Nanobody variants against a bacterial HPr family phosphocarrier protein

The nanobody covers a surface of the target, a bacterial HPr family phosphocarrier protein, where the N-terminal strand lies beside the C-terminal helix. All structures and outcomes here are computed, with effects on binding assessed from models of the complex rather than measured.

Target: MEFRASFVINNKLGLHARPAAKLAKLACAYKAQVFLVRAGQMADAKSVLDILTLACPPGTNLEVVAKGPDAEEAIEAILKLVKEKFGEE

Starting nanobody: EVQLVESGGGLVQPGGSLRLSCAASGFTFSSYSMSWVRQAPGKGLEWIGRITSGITILYNPSLKSLVTISRDNSKNTLYLQMNSLRAEDTATYYCARDKDDTARFTINAEIWGQGTTVTVSS

Co-folded model of the target and the binder:
Amino acid sequence: MEFRASFVINNKLGLHARPAAKLAKLACAYKAQVFLVRAGQMADAKSVLDILTLACPPGTNLEVVAKGPDAEEAIEAILKLVKEKFGEE
Amino acid sequence: EVQLVESGGGLVQPGGSLRLSCAASGFTFSSYSMSWVRQAPGKGLEWIGRITSGITILYNPSLKSLVTISRDNSKNTLYLQMNSLRAEDTATYYCARDKDDTARFTINAEIWGQGTTVTVSS
């Protein structure tokens, strides 16, 4: 079963190296496959390099897609991290 | 007081599209997470999706049809766009104010509208 959510990047500097690293580290704690999707481009959420290829400034709309035994929990955690602006402004 | 009023239901042919609206009053609409929930005749409640105060949208993975949830905070209105409707989408559709801004894929409603009925039939 595949869980999906969409969200907007709203931290001041966008999805640059530091928030990408936090997101990848968080995603790696889960068994599920986790992907970020921007305008049809898919990135492995467990790979900092893949996340950075999406080039997401503030205001970017993203979809997170997860499939696996803990997919729902993975998405909930990622959405919380996004809500907290990756610990940034 | 706190009120949610759904509209836009009706009879539609299979393959058709329909946009439901939910007018909210009596609370600060923009501060709340809102959900759509439906109930087919003789069935239990099925959570469709949620849109948070931060415009994060979560969708029920069991629904294969492409639904789109949106909100217009300037009009205190929640929307559900439904496309490619099938007979199994016949249900009463409810607008709901969630208890909190949860990121869970389930019903978390505390305030409910009276519902609007959608019938998909040839």
């Amino acid at each position: 079963m595949e869980f999906r959510a969409s969200f907007v990047i709203n931290n001041k500097l966008g999805l640059h190296a530091r928030p990408a690293a936090k997101l990848a580290k968080l995603a790696c704690a889960y068994k599920a496959q986790v992907f970020l999707v921007r305008a049809g481009q898919m990135a492995d959420a467990k790979s900092v390099l893949d996340i950075l290829t999406l080039a997401c400034p503030p205001g970017t709309n993203l979809e997170v897609v997860a499939k696996g035994p803990d997919a729902e929990e993975a998405i909930e955690a990622i959405l919380k991290l996004v809500k907290e602006k990756f610990g940034e402004e | 007081e706190v009120q949610l009023v759904e509209s836009g239901g009706g009879l539609v042919q299979p393959g058709g599209s329909l946009r439901l609206s939910c007018a909210a009053s009596g609370f600060t609409f923009s501060s709340y997470s809102m959900s759509w929930v439906r109930q087919a005749p003789g069935k239990g409640l099925e959570w469709i999706g949620r849109i948070t105060s931060g415009i994060t949208i979560l969708y029920n993975p069991s629904l294969k049809s492409l639904v789109t949830i949106s909100r217009d905070n300037s009009k205190n209105t929640l929307y559900l766009q439904m496309n490619s409707l099938r007979a199994e989408d016949t249900a009463t559709y409810y607008c709901a104010r969630d208890k909190d801004d949860t990121a869970r894929f389930t019903i978390n409603a505390e305030i409910w509208g009276q519902g609007t009925t959608v019938t998909v039939s040839s």

Numbering runs sequentially along each chain, not by an antibody scheme. At the start, binder T56 and L58 in CDR2 and A103 in CDR3 gather around target L79 on the helix. Binder I57 pairs backbones with target S6, framework P61 rests on target M1 and F3, and binder F105 spans strand and helix. Every replacement is in the binder and is compared with the incumbent, the best design so far.

Trial 1 is R104G, at a CDR3 arginine that grazes target E72 and E76. It is computed to be unfavorable. No reliable pose emerges, but lost attraction to the glutamates or a looser loop could be responsible.

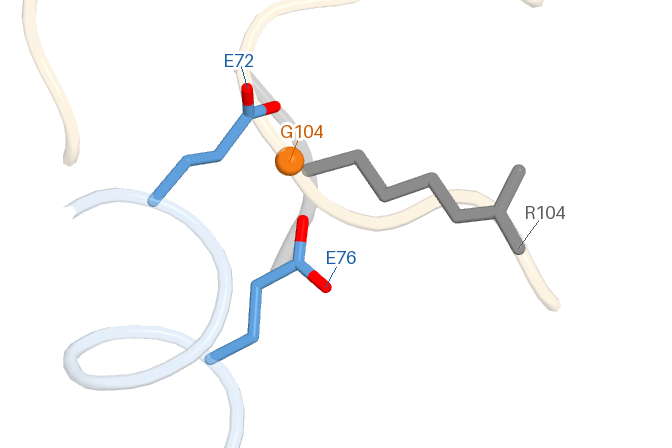
R104G is overlaid on the earlier pose near target E72 and E76, with the old side chain gray, the new residue orange and target residues blue. In every panel, a dashed line is a polar contact in that particular model; the text goes by what most predictions agree on, which may be fewer bonds.

Trial 2 is T56V/F105Y. The threonine touches target L79, while the phenylalanine lies against target F3, R4, E72 and I75 and hydrogen-bonds to E72 through its backbone. The pair underperforms in silico. Its placement is uncertain, and neither replacement can be blamed alone.

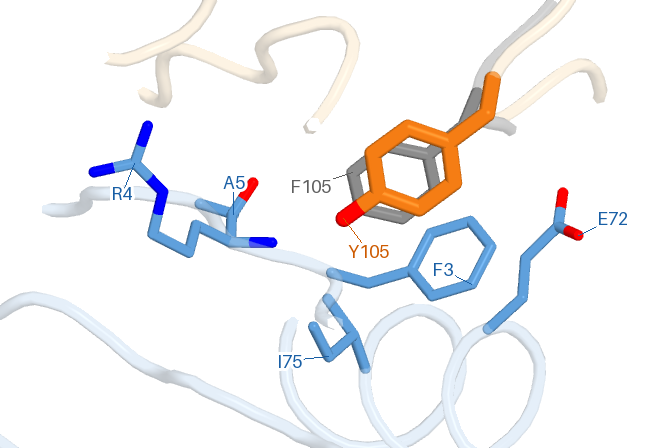
F105Y is overlaid on the earlier pose beside target F3, R4, E72 and I75.

Trial 3, L58F, puts a ring where leucine meets target L79. It is predicted to be deleterious. The model settles on no dependable arrangement, perhaps because the ring is too bulky for this spot.

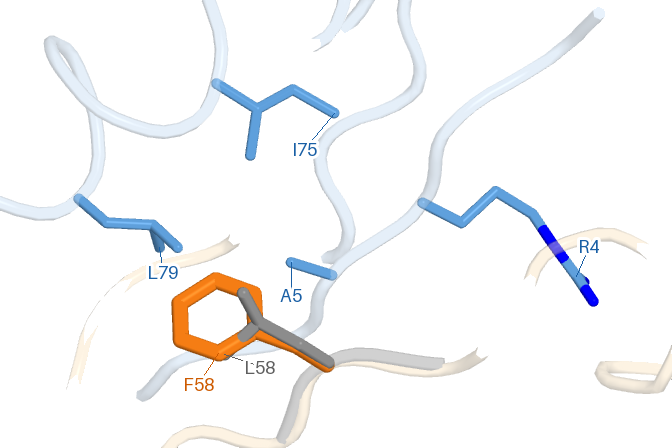
L58F is superposed on the earlier pose near target A5, I75 and L79.

Trial 4 is G54D/A103L. The CDR2 glycine has no consistent contact, and the alanine rests on target L79. The pair is computed to be strongly favorable and becomes the incumbent. Binder D54 forms a salt bridge with target K83, and binder L103 covers target K80 as well as L79. Charge pairing and greater nonpolar burial probably both help, though their shares cannot be separated.

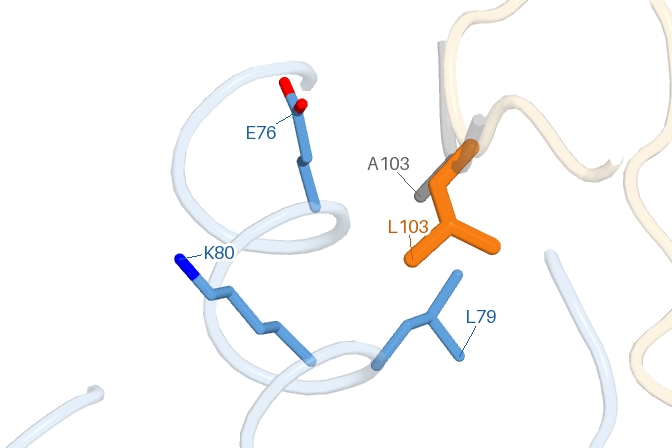
A103L is shown with target E76, L79 and K80.

Trial 5, I57M/F105Y, alters the backbone partner of target S6 and the ring against target F3, R4, E72 and I75. It underperforms the new incumbent in silico. The methionine keeps the pairing and adds packing against S6, while binder L103 reaches target E76. The tyrosine retains F3, E72 and I75 and hydrogen-bonds to the R4 backbone, but loses the R4 packing and the bond to E72. Accommodating its hydroxyl may be costly, although the methionine could also contribute.

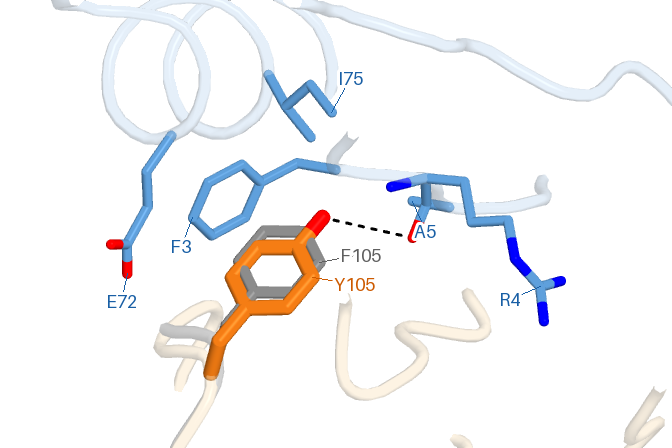
F105Y sits among target F3, R4, E72 and I75.

Trial 6, I55G, removes a CDR2 side chain that brushes target S6, F7 and V8. It is predicted to destabilize the complex. Only a faint S6 contact remains. With so little packing lost, the cost may come from glycine making the loop more flexible.

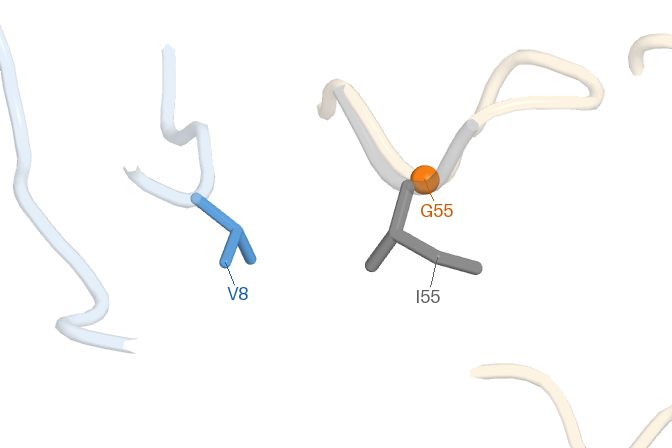
I55G is shown beside target V8.

Trial 7, F105V, shrinks the side chain lying between target F3 and I75. It is predicted to be highly deleterious. The pose is unreliable, and valine is plausibly too short to fill the space between strand and helix.

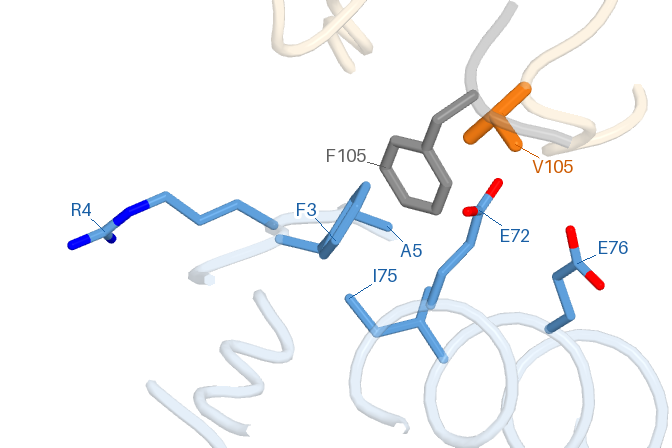
F105V appears with target F3, R4, E72 and I75.

Trial 8 is Y59R, at a CDR2 tyrosine that pairs backbones with target R4 and also leans against it. It is computed to be strongly unfavorable. No trustworthy contacts can be read, but placing a positive charge beside the target arginine is a likely cause.

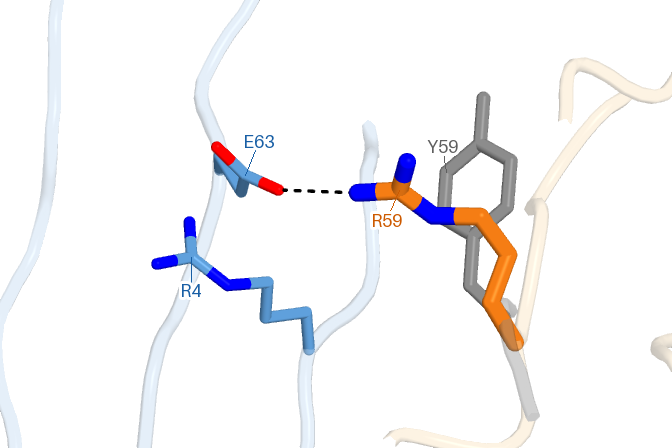
Y59R is shown with target R4 and E63.

Trial 9, T56N, exchanges the threonine on target L79 for an amide. It underperforms in silico. The asparagine only skims target S6, F7 and L79. Elsewhere, binder L58 gains target A5, binder L103 gains target E76, and binder R104 forms a salt bridge with target E72. These additions apparently do not offset the poorer nonpolar cover of L79.

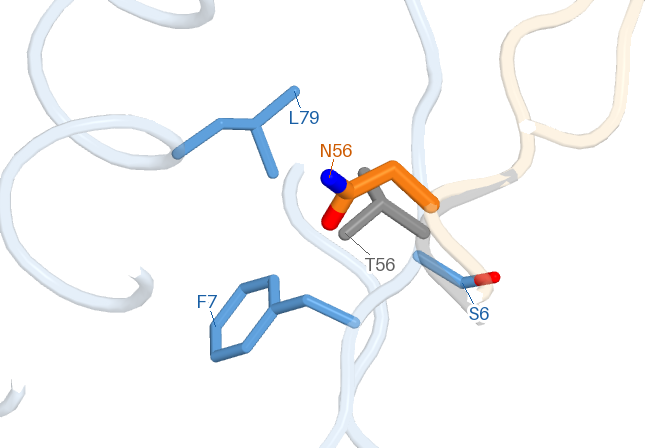
T56N appears beside target S6, F7 and L79.

Trial 10, L58Y, replaces the CDR2 leucine against target L79. It is predicted to destabilize the complex severely, and the binding geometry is unresolved. Together with L58F, this suggests little room for a ring, with the hydroxyl perhaps adding a further penalty.

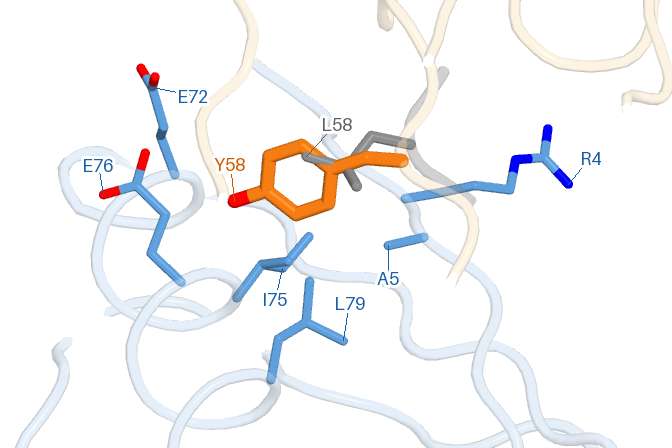
L58Y is shown among target A5, I75, E76 and L79.

Trial 11, R104K/F105D, changes the arginine near target E72 and E76 and the ring on target F3, R4, E72 and I75. It underperforms by a wide margin in silico. There is no dependable pose. An aspartate beside nonpolar residues and a glutamate seems the harsher change, but the lysine is not tested separately.

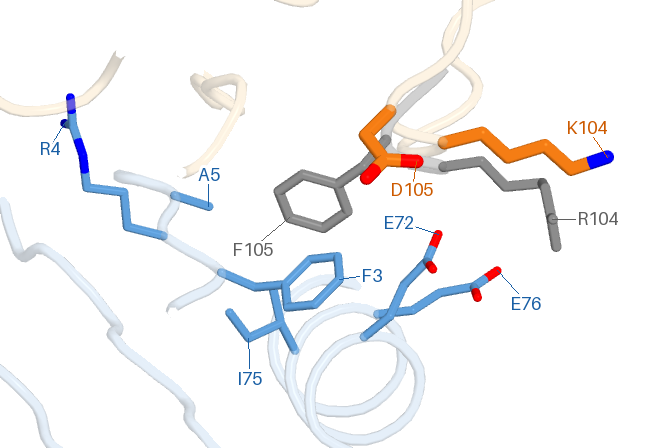
R104K/F105D is overlaid on the earlier pose near target F3, E72, I75 and E76.

Trial 12 is D101S/F105Y. The CDR3 aspartate forms a salt bridge with target K83, and the phenylalanine spans target F3 and I75. The pair is computed to be highly unfavorable and cannot be placed with confidence. Serine cannot keep the salt bridge, which may explain a larger drop than in the other tyrosine-containing pairs at position 105, though its effect is not isolated.

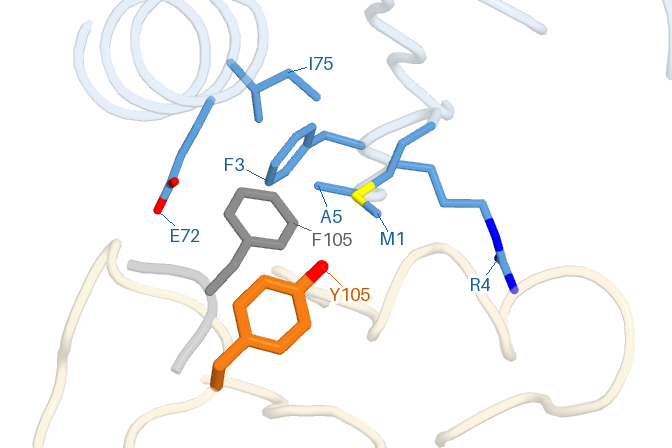
F105Y is superposed on the earlier pose near target M1, F3, E72 and I75.

Trial 13, L103Q, replaces the leucine covering target L79 and K80. It is predicted to be strongly deleterious. The new contacts are uncertain, but since glutamine is similar in size, the loss probably reflects a preference for nonpolar surface.

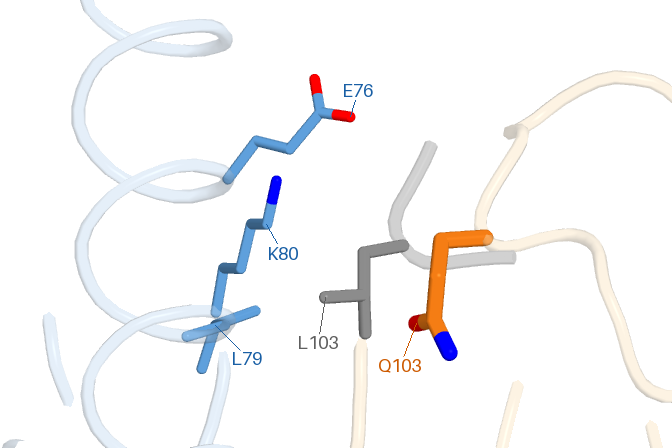
L103Q is overlaid on the earlier pose beside target E76, L79 and K80.

Trial 14, F105Q, substitutes an amide for the ring against target F3, R4, E72 and I75. It is predicted to destabilize the complex greatly. No convincing pose results. A flexible polar chain presumably cannot reproduce the broad packing of the ring.

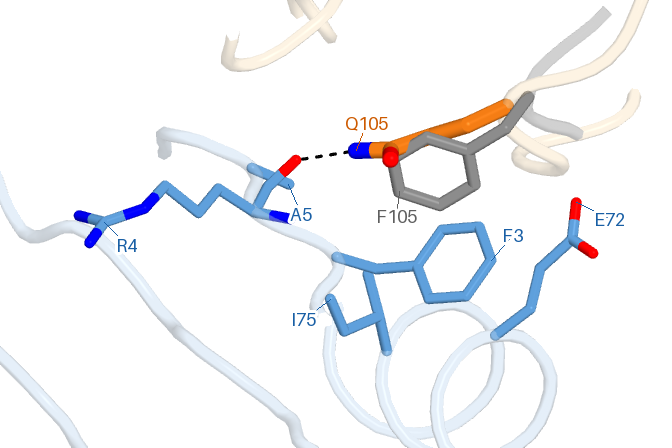
F105Q appears among target F3, R4, E72 and I75.

Trial 15, T56I, replaces the threonine touching target L79. It outperforms the incumbent in silico and is carried forward. The isoleucine contacts both L79 and K83 of the target, while binder F105 loses its backbone hydrogen bond to target E72. Isoleucine keeps the branched shape of threonine and adds hydrocarbon, which likely suits the leucine and the aliphatic stem of the lysine.

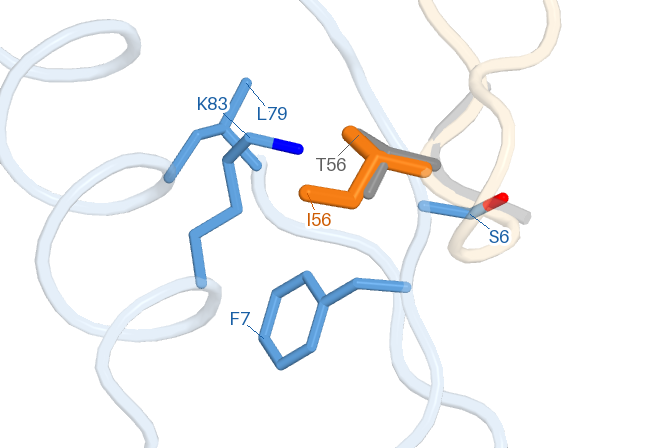
T56I is shown with target S6, F7, L79 and K83.

Trial 16, I55M, changes the isoleucine in light contact with target S6, F7 and V8. It is predicted to be neutral, and the incumbent stays. Methionine still brushes S6 and F7. Set against I55G, this suggests that having a side chain matters more than its exact shape.

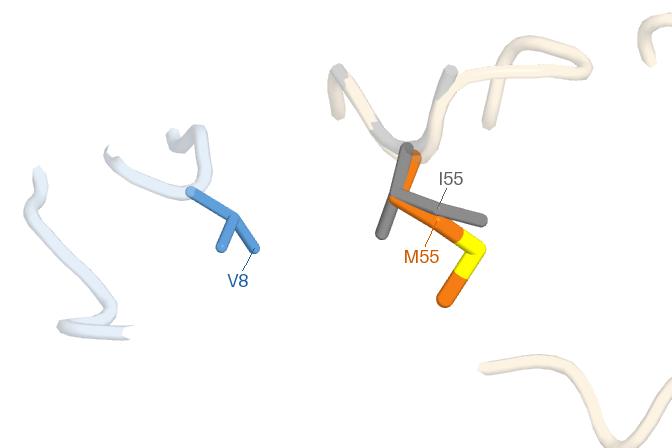
I55M appears beside target V8.

Trial 17, F105I, replaces the ring that now rests on target F3, E72 and I75. It is computed to be strongly unfavorable. Isoleucine keeps F3 and E72 but loses I75, and binder Y59 loses its backbone bond to target R4. Hydrophobicity alone seems insufficient, and the reach of the ring may also help keep CDR2 aligned with the strand.

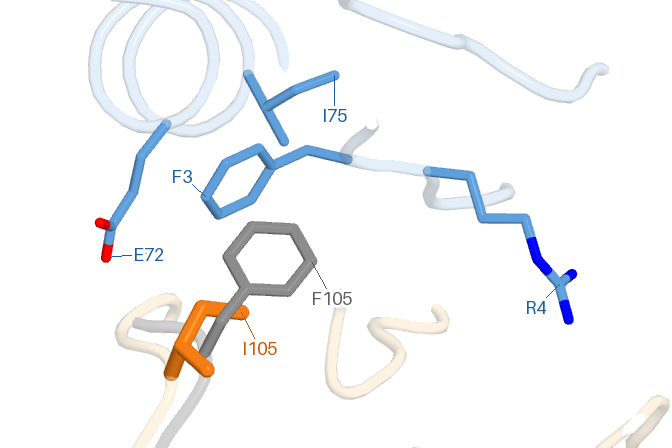
F105I is shown among target F3, R4, E72 and I75.

The best design overall carries G54D/T56I/A103L. It far outperforms the start in silico, and its interface is predicted with moderate confidence.

Final nanobody: EVQLVESGGGLVQPGGSLRLSCAASGFTFSSYSMSWVRQAPGKGLEWIGRITSDIIILYNPSLKSLVTISRDNSKNTLYLQMNSLRAEDTATYYCARDKDDTLRFTINAEIWGQGTTVTVSS

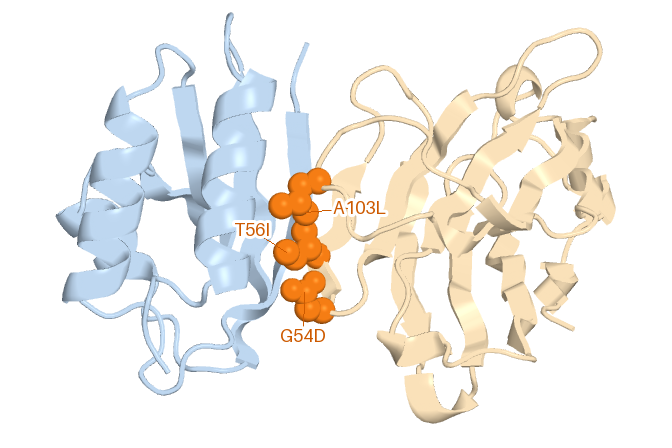
The final complex shows the target in pale blue and the binder in pale orange, with the G54D/T56I/A103L side chains as orange spheres.

The predictions favor a binder that pairs with the target strand and covers the neighboring helix with nonpolar side chains. Binder I57 and Y59 supply backbone bonds to target S6 and R4, with the tyrosine also lying against R4, while binder P61 covers target M1 and F3. Aliphatic residues at binder positions 56, 58 and 103 surround target L79, and phenylalanine at 105 spans target F3 and I75. At the rim, the favored design matches charges, with binder D54 and D101 facing target K83 and binder R104 facing target E76.

On the binder, the models argue against rings at 58, polar amides at 56 and 103, arginine at 59, and glycine at 55 or 104. Position 105 is best left as phenylalanine, since valine, isoleucine and glutamine each carry a large predicted cost and tyrosine appears only in pairs that underperform. Position 55, which tolerates methionine, offers some room for variation.